# Side-chain changes in a nanobody against 1-phosphofructokinase

The target was 1-phosphofructokinase from Bacilli, possibly a single domain of it.

Target sequence: MIYTLTLNPSVDYIIEADEIQLGSLNRSSKETKLPGGKGINVSRVLRSLGVESKATGFIGGFTGKYVEEFLNQEGVQTRFVNVEGDTRINVKLKAGTETEINAAALKSQNWQ

Starting nanobody, numbered sequentially along the chain: QVQLQESGGGLVQAGGSLRLSCAASGSTSSIDAMGWYRQAPGKQRELVAVILDLLTDYADSVKGRFTISRDNAKNTVYLQMDSLRPEDTAVYYCNAARLGYRIEQYWGQGTQVTVSS

All structures and binding outcomes described here were computed rather than measured.

## Leu55 to Asp and Ala97 to Ile

With Leu55 changed to Asp and Ala97 to Ile, predicted affinity rose above that of the starting design. In CDR2, position 55 exchanged contact with target Ile2 for a salt bridge to target Lys38, which binder Asp53 had previously held. In CDR3, Ala97 had only grazed target Val45 and Leu49, whereas the larger Ile rested against Leu49.

Elsewhere, binder Ala33 gained contact with target Val45, and binder Tyr37 lost its hydrogen bond to the target backbone. Neither change was tested alone. This design became the reference, the best so far, and received the next changes.

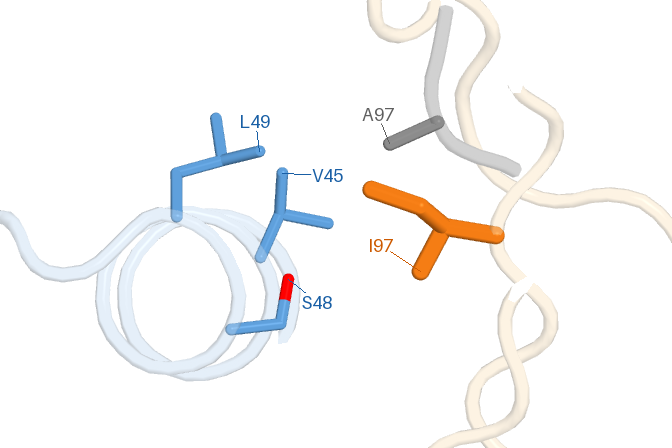
Ala97 to Ile near target Val45, Ser48 and Leu49, with the old side chain gray, the new one orange and target residues blue. Throughout, dashed lines are the polar contacts of just the one model drawn; some don't hold up in repeat predictions, and the text doesn't count them.

## Leu99 to Phe

Leu99 to Phe was evaluated for its effect on binding, and the prediction was strongly unfavorable. This CDR3 leucine had lain against Asn41, Arg44 and Val45 on a target helix, with a backbone hydrogen bond to Arg44. With Phe, the nanobody could not be placed reliably, suggesting that the site did not accommodate a rigid ring. Leu99 was kept.

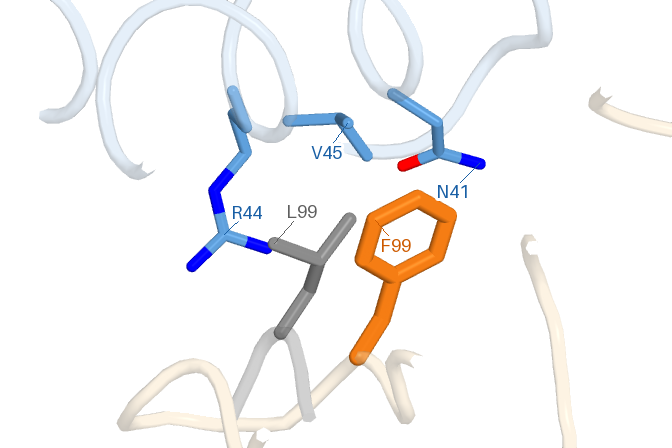
Leu99 to Phe beside target Asn41, Arg44 and Val45.

## Leu99 to Val and Gly100 to Leu

For Leu99 to Val with Gly100 to Leu, the predicted binding outlook was strongly negative. Both original residues had made backbone hydrogen bonds to target Arg44, and no dependable binding geometry emerged without them. Shortening residue 99 or losing the flexibility of glycine could have been responsible. The reference was unchanged.

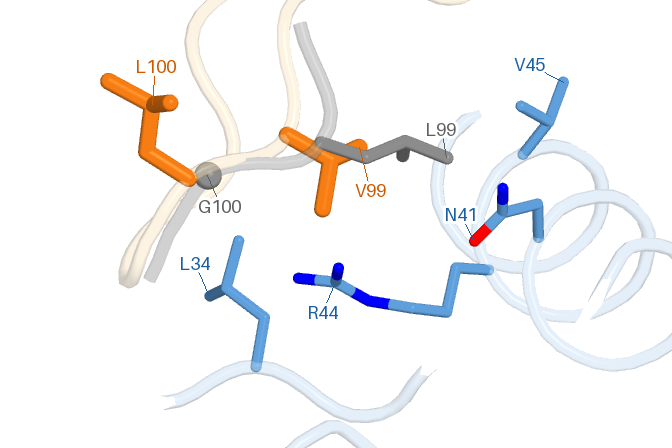
Leu99 to Val and Gly100 to Leu, overlaid on the earlier pose, with target Leu34, Asn41, Arg44 and Val45.

## Ile97 to Phe

Ile97 to Phe gave a much worse predicted binder. Ile had contacted target Leu49, but the Phe design had no well-defined position on the target. Both side chains are hydrophobic, so the ring's size or shape was the likelier problem. Ile97 stayed.

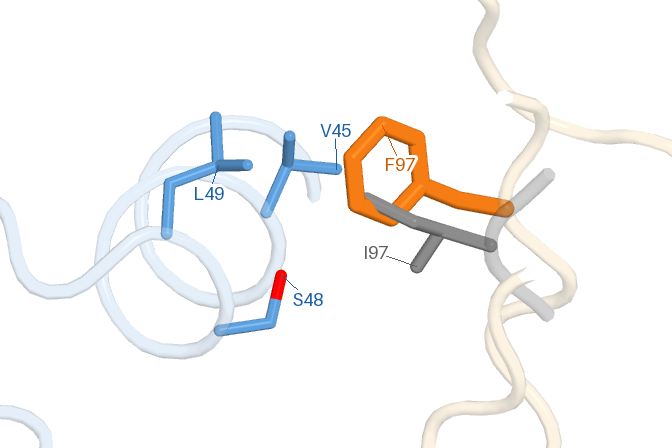
Ile97 to Phe near target Val45, Ser48 and Leu49.

## Ile97 to Val and Ile103 to Leu

When Ile97 became Val and Ile103 became Leu, expected affinity fell sharply. Ile97 had met target Leu49, while Ile103, also in CDR3, had touched target Arg44, Ser48 and Glu74. Although both changes were conservative, the modelled complex became uncertain and offered no contacts to explain the loss. Both were dropped.

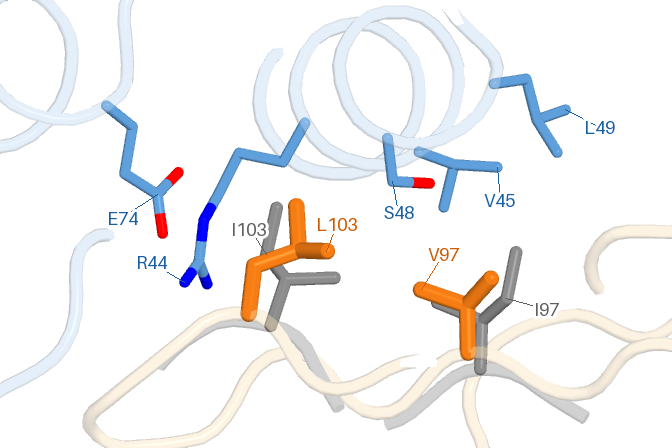
Ile97 to Val and Ile103 to Leu with target Arg44, Val45, Ser48, Leu49 and Glu74.

## Leu99 to Ile and Gly100 to Tyr

Leu99 to Ile was assessed together with Gly100 to Tyr, and the computed effect was strongly unfavorable. The pair put a branch and a large ring where the loop backbone had bonded to target Arg44. No trustworthy arrangement was found, and this design alone could not separate the two effects. The reference stood.

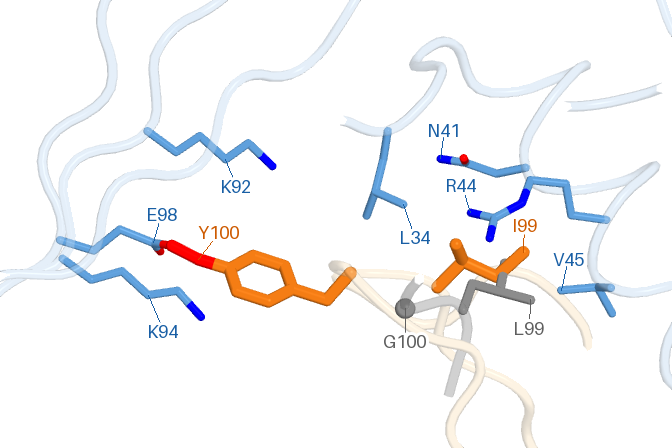
Leu99 to Ile and Gly100 to Tyr among target residues including Leu34, Asn41, Arg44 and Val45.

## Asp57 to Leu

The predicted outlook for Asp57 to Leu was positive. In the reference, this CDR2 aspartate had no consistent partner, whereas Leu lightly touched target Leu46 and Val51. Binder Ile97 also gained contact with target Val45, although binder Asp55 lost its salt bridge. Removing an unpaired charge beside a nonpolar patch probably helped. This design became the reference.

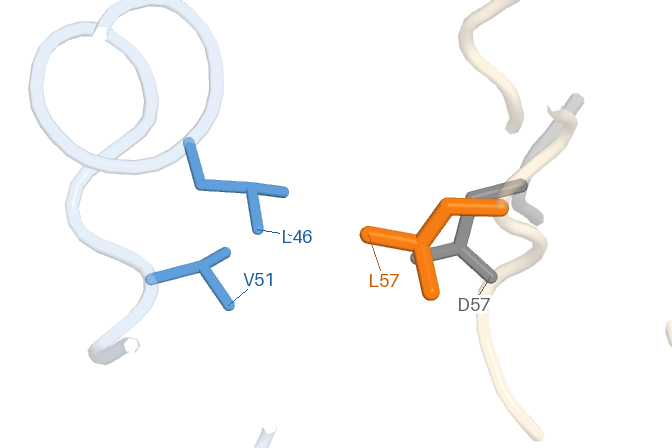
Asp57 to Leu beside target Leu46 and Val51.

## Asn95 to Ile, Leu99 to Phe and Tyr101 to Phe

Asn95 to Ile, Leu99 to Phe and Tyr101 to Phe together made a much worse predicted binder. Asn95 had brushed target Leu49, Leu99 had held its helix contacts, and Tyr101 had rested on target Phe70. The new design could not be positioned with confidence. Phe99 had already had that effect alone, so little could be inferred about the other changes. None was kept.

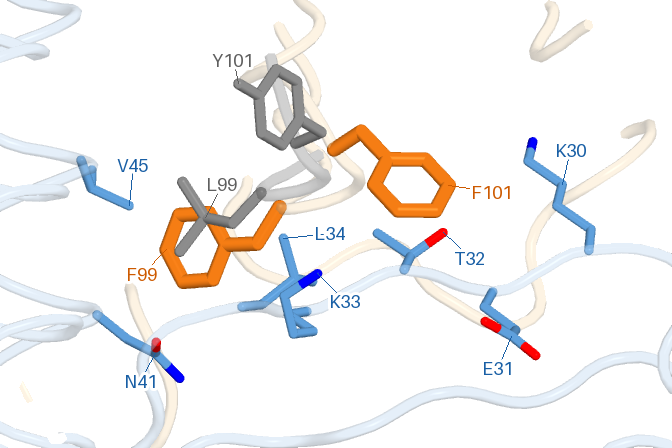
Leu99 to Phe and Tyr101 to Phe, overlaid on the earlier pose, near target Thr32, Leu34, Asn41 and Val45.

## Leu99 to Tyr

With Leu99 changed to Tyr, predicted affinity dropped steeply. The fit against target Asn41, Arg44 and Val45 gave way to an unresolved binding mode. As with Phe, the aromatic ring appeared unsuited to this site, and Leu99 remained.

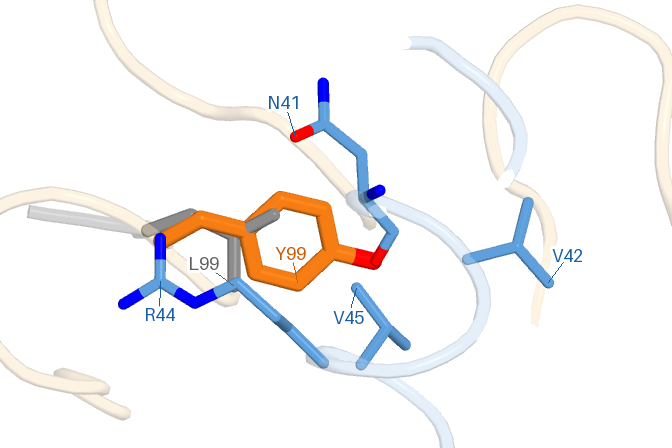
Leu99 to Tyr, overlaid on the earlier pose, with target Asn41, Val42, Arg44 and Val45.

## Leu57 to Tyr

Leu57 to Tyr was evaluated, and the predicted effect on binding was neutral. Where Leu had only skimmed target Leu46 and Val51, Tyr lay against target Ile2, Val42 and Leu46. The patch evidently had room for a ring, but the fuller contact brought no clear benefit. Leu57 was retained.

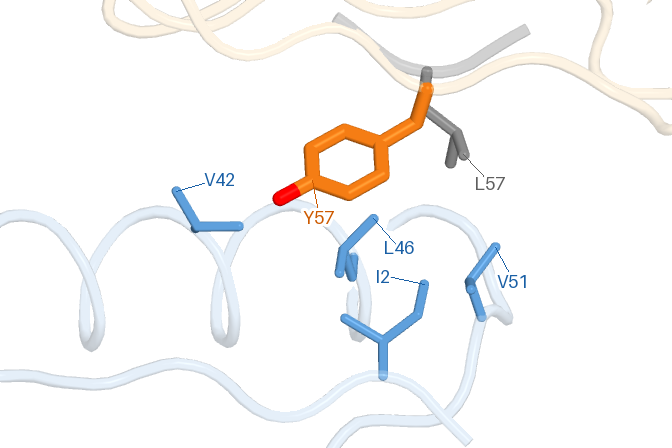
Leu57 to Tyr with target Ile2, Val42, Leu46 and Val51.

## Leu99 to Trp and Ile103 to Glu

For Leu99 to Trp with Ile103 to Glu, the computed outlook was strongly negative. No credible complex was obtained. Trp matched the pattern of poorly tolerated rings at position 99, while Glu put a negative charge where Ile had touched target Glu74. Either could have contributed, and both were discarded.

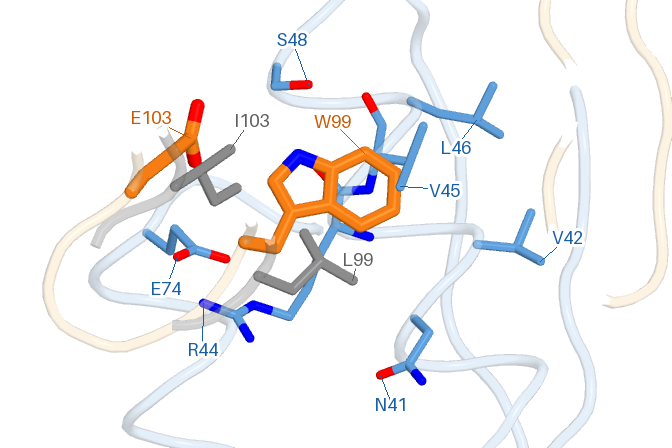
Leu99 to Trp and Ile103 to Glu, overlaid on the earlier pose, near target Asn41, Arg44, Val45, Ser48 and Glu74.

## Gln105 to His

Gln105 to His gave a better predicted binder. This CDR3 glutamine had hydrogen-bonded to the backbone of target Ser48. His also bonded to Ser48 and additionally lay against it, so the gain plausibly came from a ring that supplied both a polar partner and a contact surface. This design became the reference.

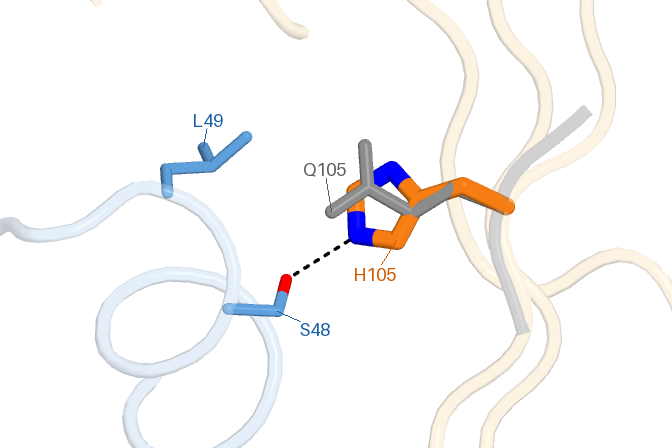
Gln105 to His beside target Ser48 and Leu49.

## Asp53 to Ser and Tyr101 to Trp

When Asp53 became Ser and Tyr101 became Trp, expected affinity decreased. Ser lost the slight contact that Asp53 in CDR2 had with target Lys38, while Trp rested on target Phe70 as Tyr had. Losing a negative charge near the lysine may have mattered, but so may the larger ring. The reference was kept.

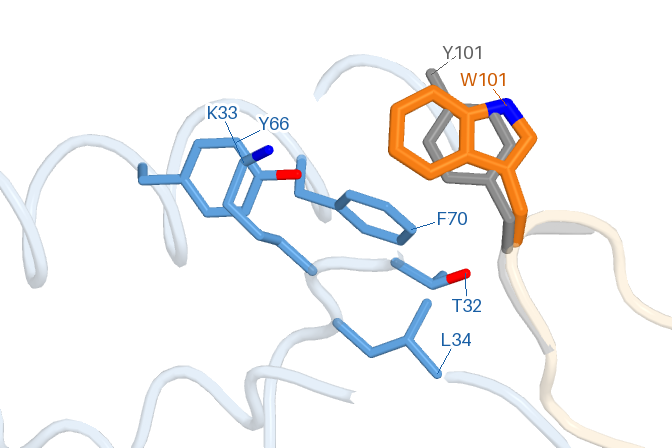
Tyr101 to Trp near target Thr32, Leu34, Tyr66 and Phe70.

## Gly100 to Phe

Gly100 to Phe was assessed alone, and the prediction was strongly unfavorable. Phe kept the backbone hydrogen bond to target Arg44 and added contact with target Thr32 and Leu34, so the contacts did not explain the loss. The loop may have needed a conformation that glycine adopts more easily. Gly100 stayed.

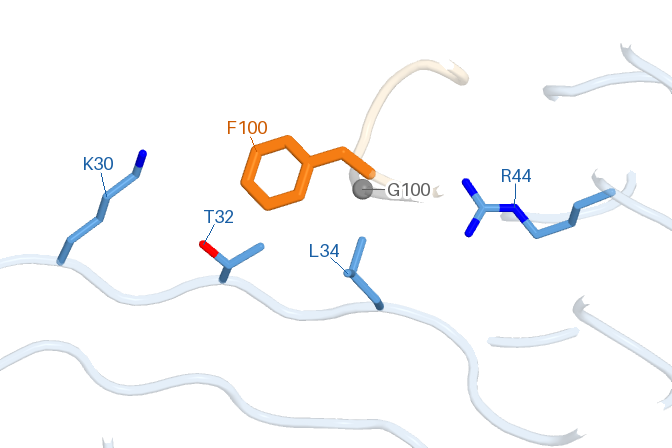
Gly100 to Phe with target Lys30, Thr32, Leu34 and Arg44.

## Asp55 to Leu and Ile103 to Val

The predicted outlook for Asp55 to Leu with Ile103 to Val was neutral. Leu55 made firmer contact with target Val42 than Asp had, while Val103 kept target Arg44 and Ser48 but no longer reached Glu74. Binder Leu52 lost contact with target Asn41. Small gains and losses may have cancelled, and neither change was adopted.

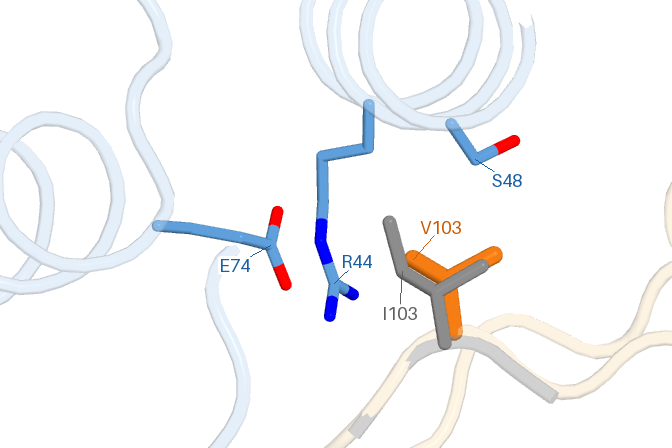
Ile103 to Val beside target Arg44, Ser48 and Glu74.

## Ala33 to Glu

Ala33 to Glu gave a much worse predicted binder. This CDR1 position contacted target Val45 both before and after, while binder Asp53 gained contact with target Lys38 and binder Leu52 lost target Asn41. Pressing a larger, charged side chain against a nonpolar valine was the likely cost. Ala33 was retained.

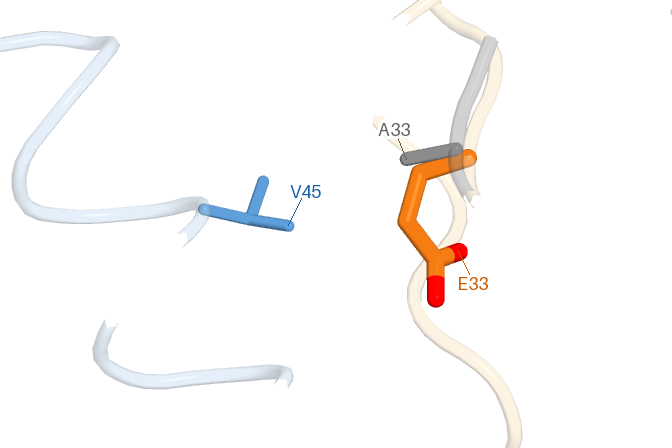
Ala33 to Glu against target Val45.

## Gly100 to Met and Ile103 to Glu

With Gly100 changed to Met and Ile103 to Glu, predicted affinity fell sharply. Met touched target Ile14 but lacked the backbone bond to target Arg44. Glu103 kept target Ser48 and formed a salt bridge with target Arg47, and binder Asp53 formed another with target Lys38.

Binder Tyr101 moved from target Phe70 to Thr32 and Glu16, and binder Leu52 and Leu99 both lost target Asn41. The new salt bridges apparently did not offset the disturbed helix contacts. The reference was unchanged.

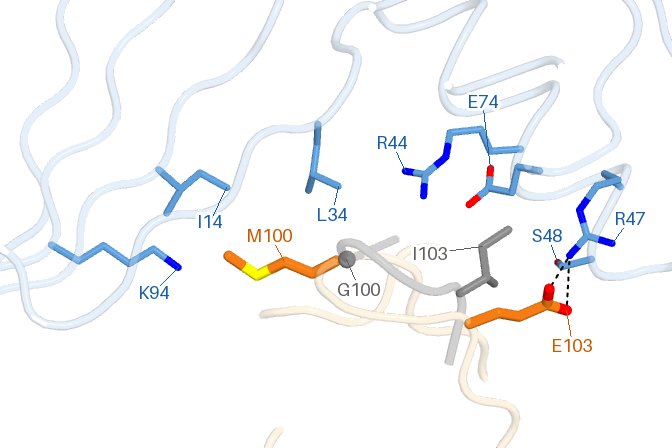
Gly100 to Met and Ile103 to Glu near target Ile14, Arg44, Arg47, Ser48 and Glu74.

## Leu99 to Ile

Leu99 to Ile was evaluated on its own, and the computed effect was neutral. Ile kept target Asn41 and Val45 but lost Arg44, to which binder Tyr101 gained a backbone hydrogen bond. Binder Ala33 and Leu52 lost contact with target Val45. The tolerance for Ile suggested that Tyr100 had driven the earlier loss with this change, though the reference had since altered. Leu99 was kept.

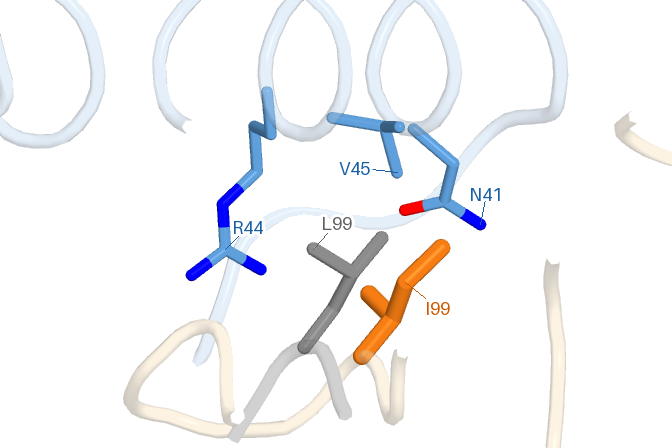
Leu99 to Ile with target Asn41, Arg44 and Val45.

## Arg98 to Val, Tyr101 to Leu and Ile103 to Val

For Arg98 to Val, Tyr101 to Leu and Ile103 to Val, the predicted outlook was positive. Position 98 in CDR3 had no lasting target contact as either residue. Leu101 lay against Thr32 and Leu34 on a target strand instead of Phe70, and Val103 retained only target Ser48. Leucine may have suited the strand better, but no change could be credited individually. All three were carried forward.

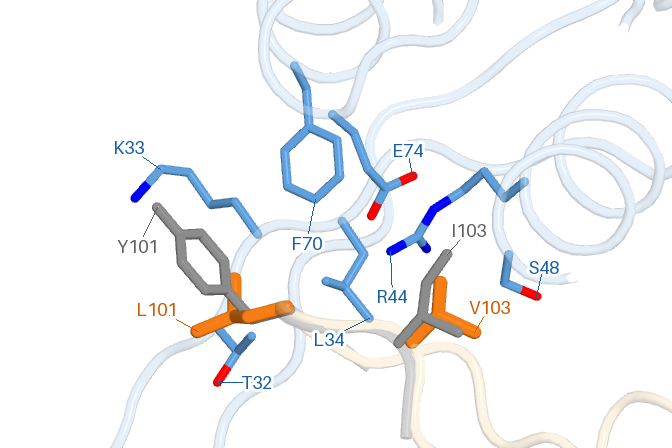
Tyr101 to Leu and Ile103 to Val near target Thr32, Leu34, Ser48 and Phe70.

## Final design

That last design was the best overall, with a confidently modelled interface and far better predicted binding than the start. It carried Asp55, Leu57, Ile97, Val98, Leu101, Val103 and His105.

Final sequence: QVQLQESGGGLVQAGGSLRLSCAASGSTSSIDAMGWYRQAPGKQRELVAVILDLDTLYADSVKGRFTISRDNAKNTVYLQMDSLRPEDTAVYYCNAIVLGLRVEHYWGQGTQVTVSS

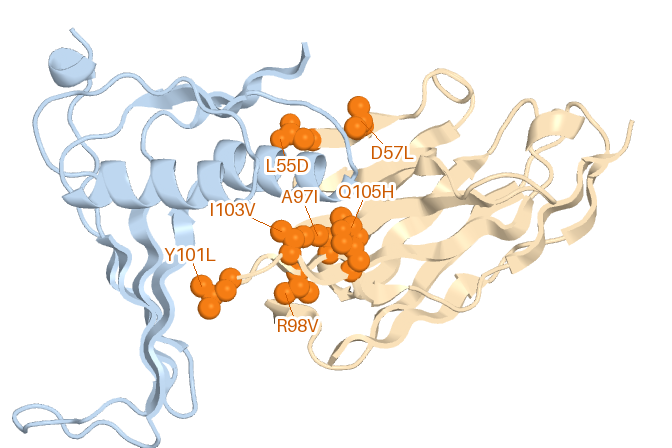
The final complex, with the target pale blue, the binder pale orange and side chains that differ from the start as orange spheres.

## What the predictions favored

The predictions favored mostly aliphatic coverage of the target helix from Asn41 to Leu49. Binder Ala33, Leu52, Ile97 and Leu99 converged on target Val45, while binder Tyr37 and Val50 covered target Leu49. Position 99 accepted Leu or Ile, and position 100 did best as Gly, with its backbone bonded to target Arg44.

Around this core, the favored binder had an uncharged, largely hydrophobic residue at 57, Leu101 against the target strand, and Val103 and a hydrogen-bonding His105 at target Ser48. The predictions argued against rings at 97 and 99, bulky side chains at 100 and Glu at 33. Both designs with Glu103 also fared poorly, though each carried another suspect change. Extra contacts or salt bridges did not by themselves ensure better predicted binding.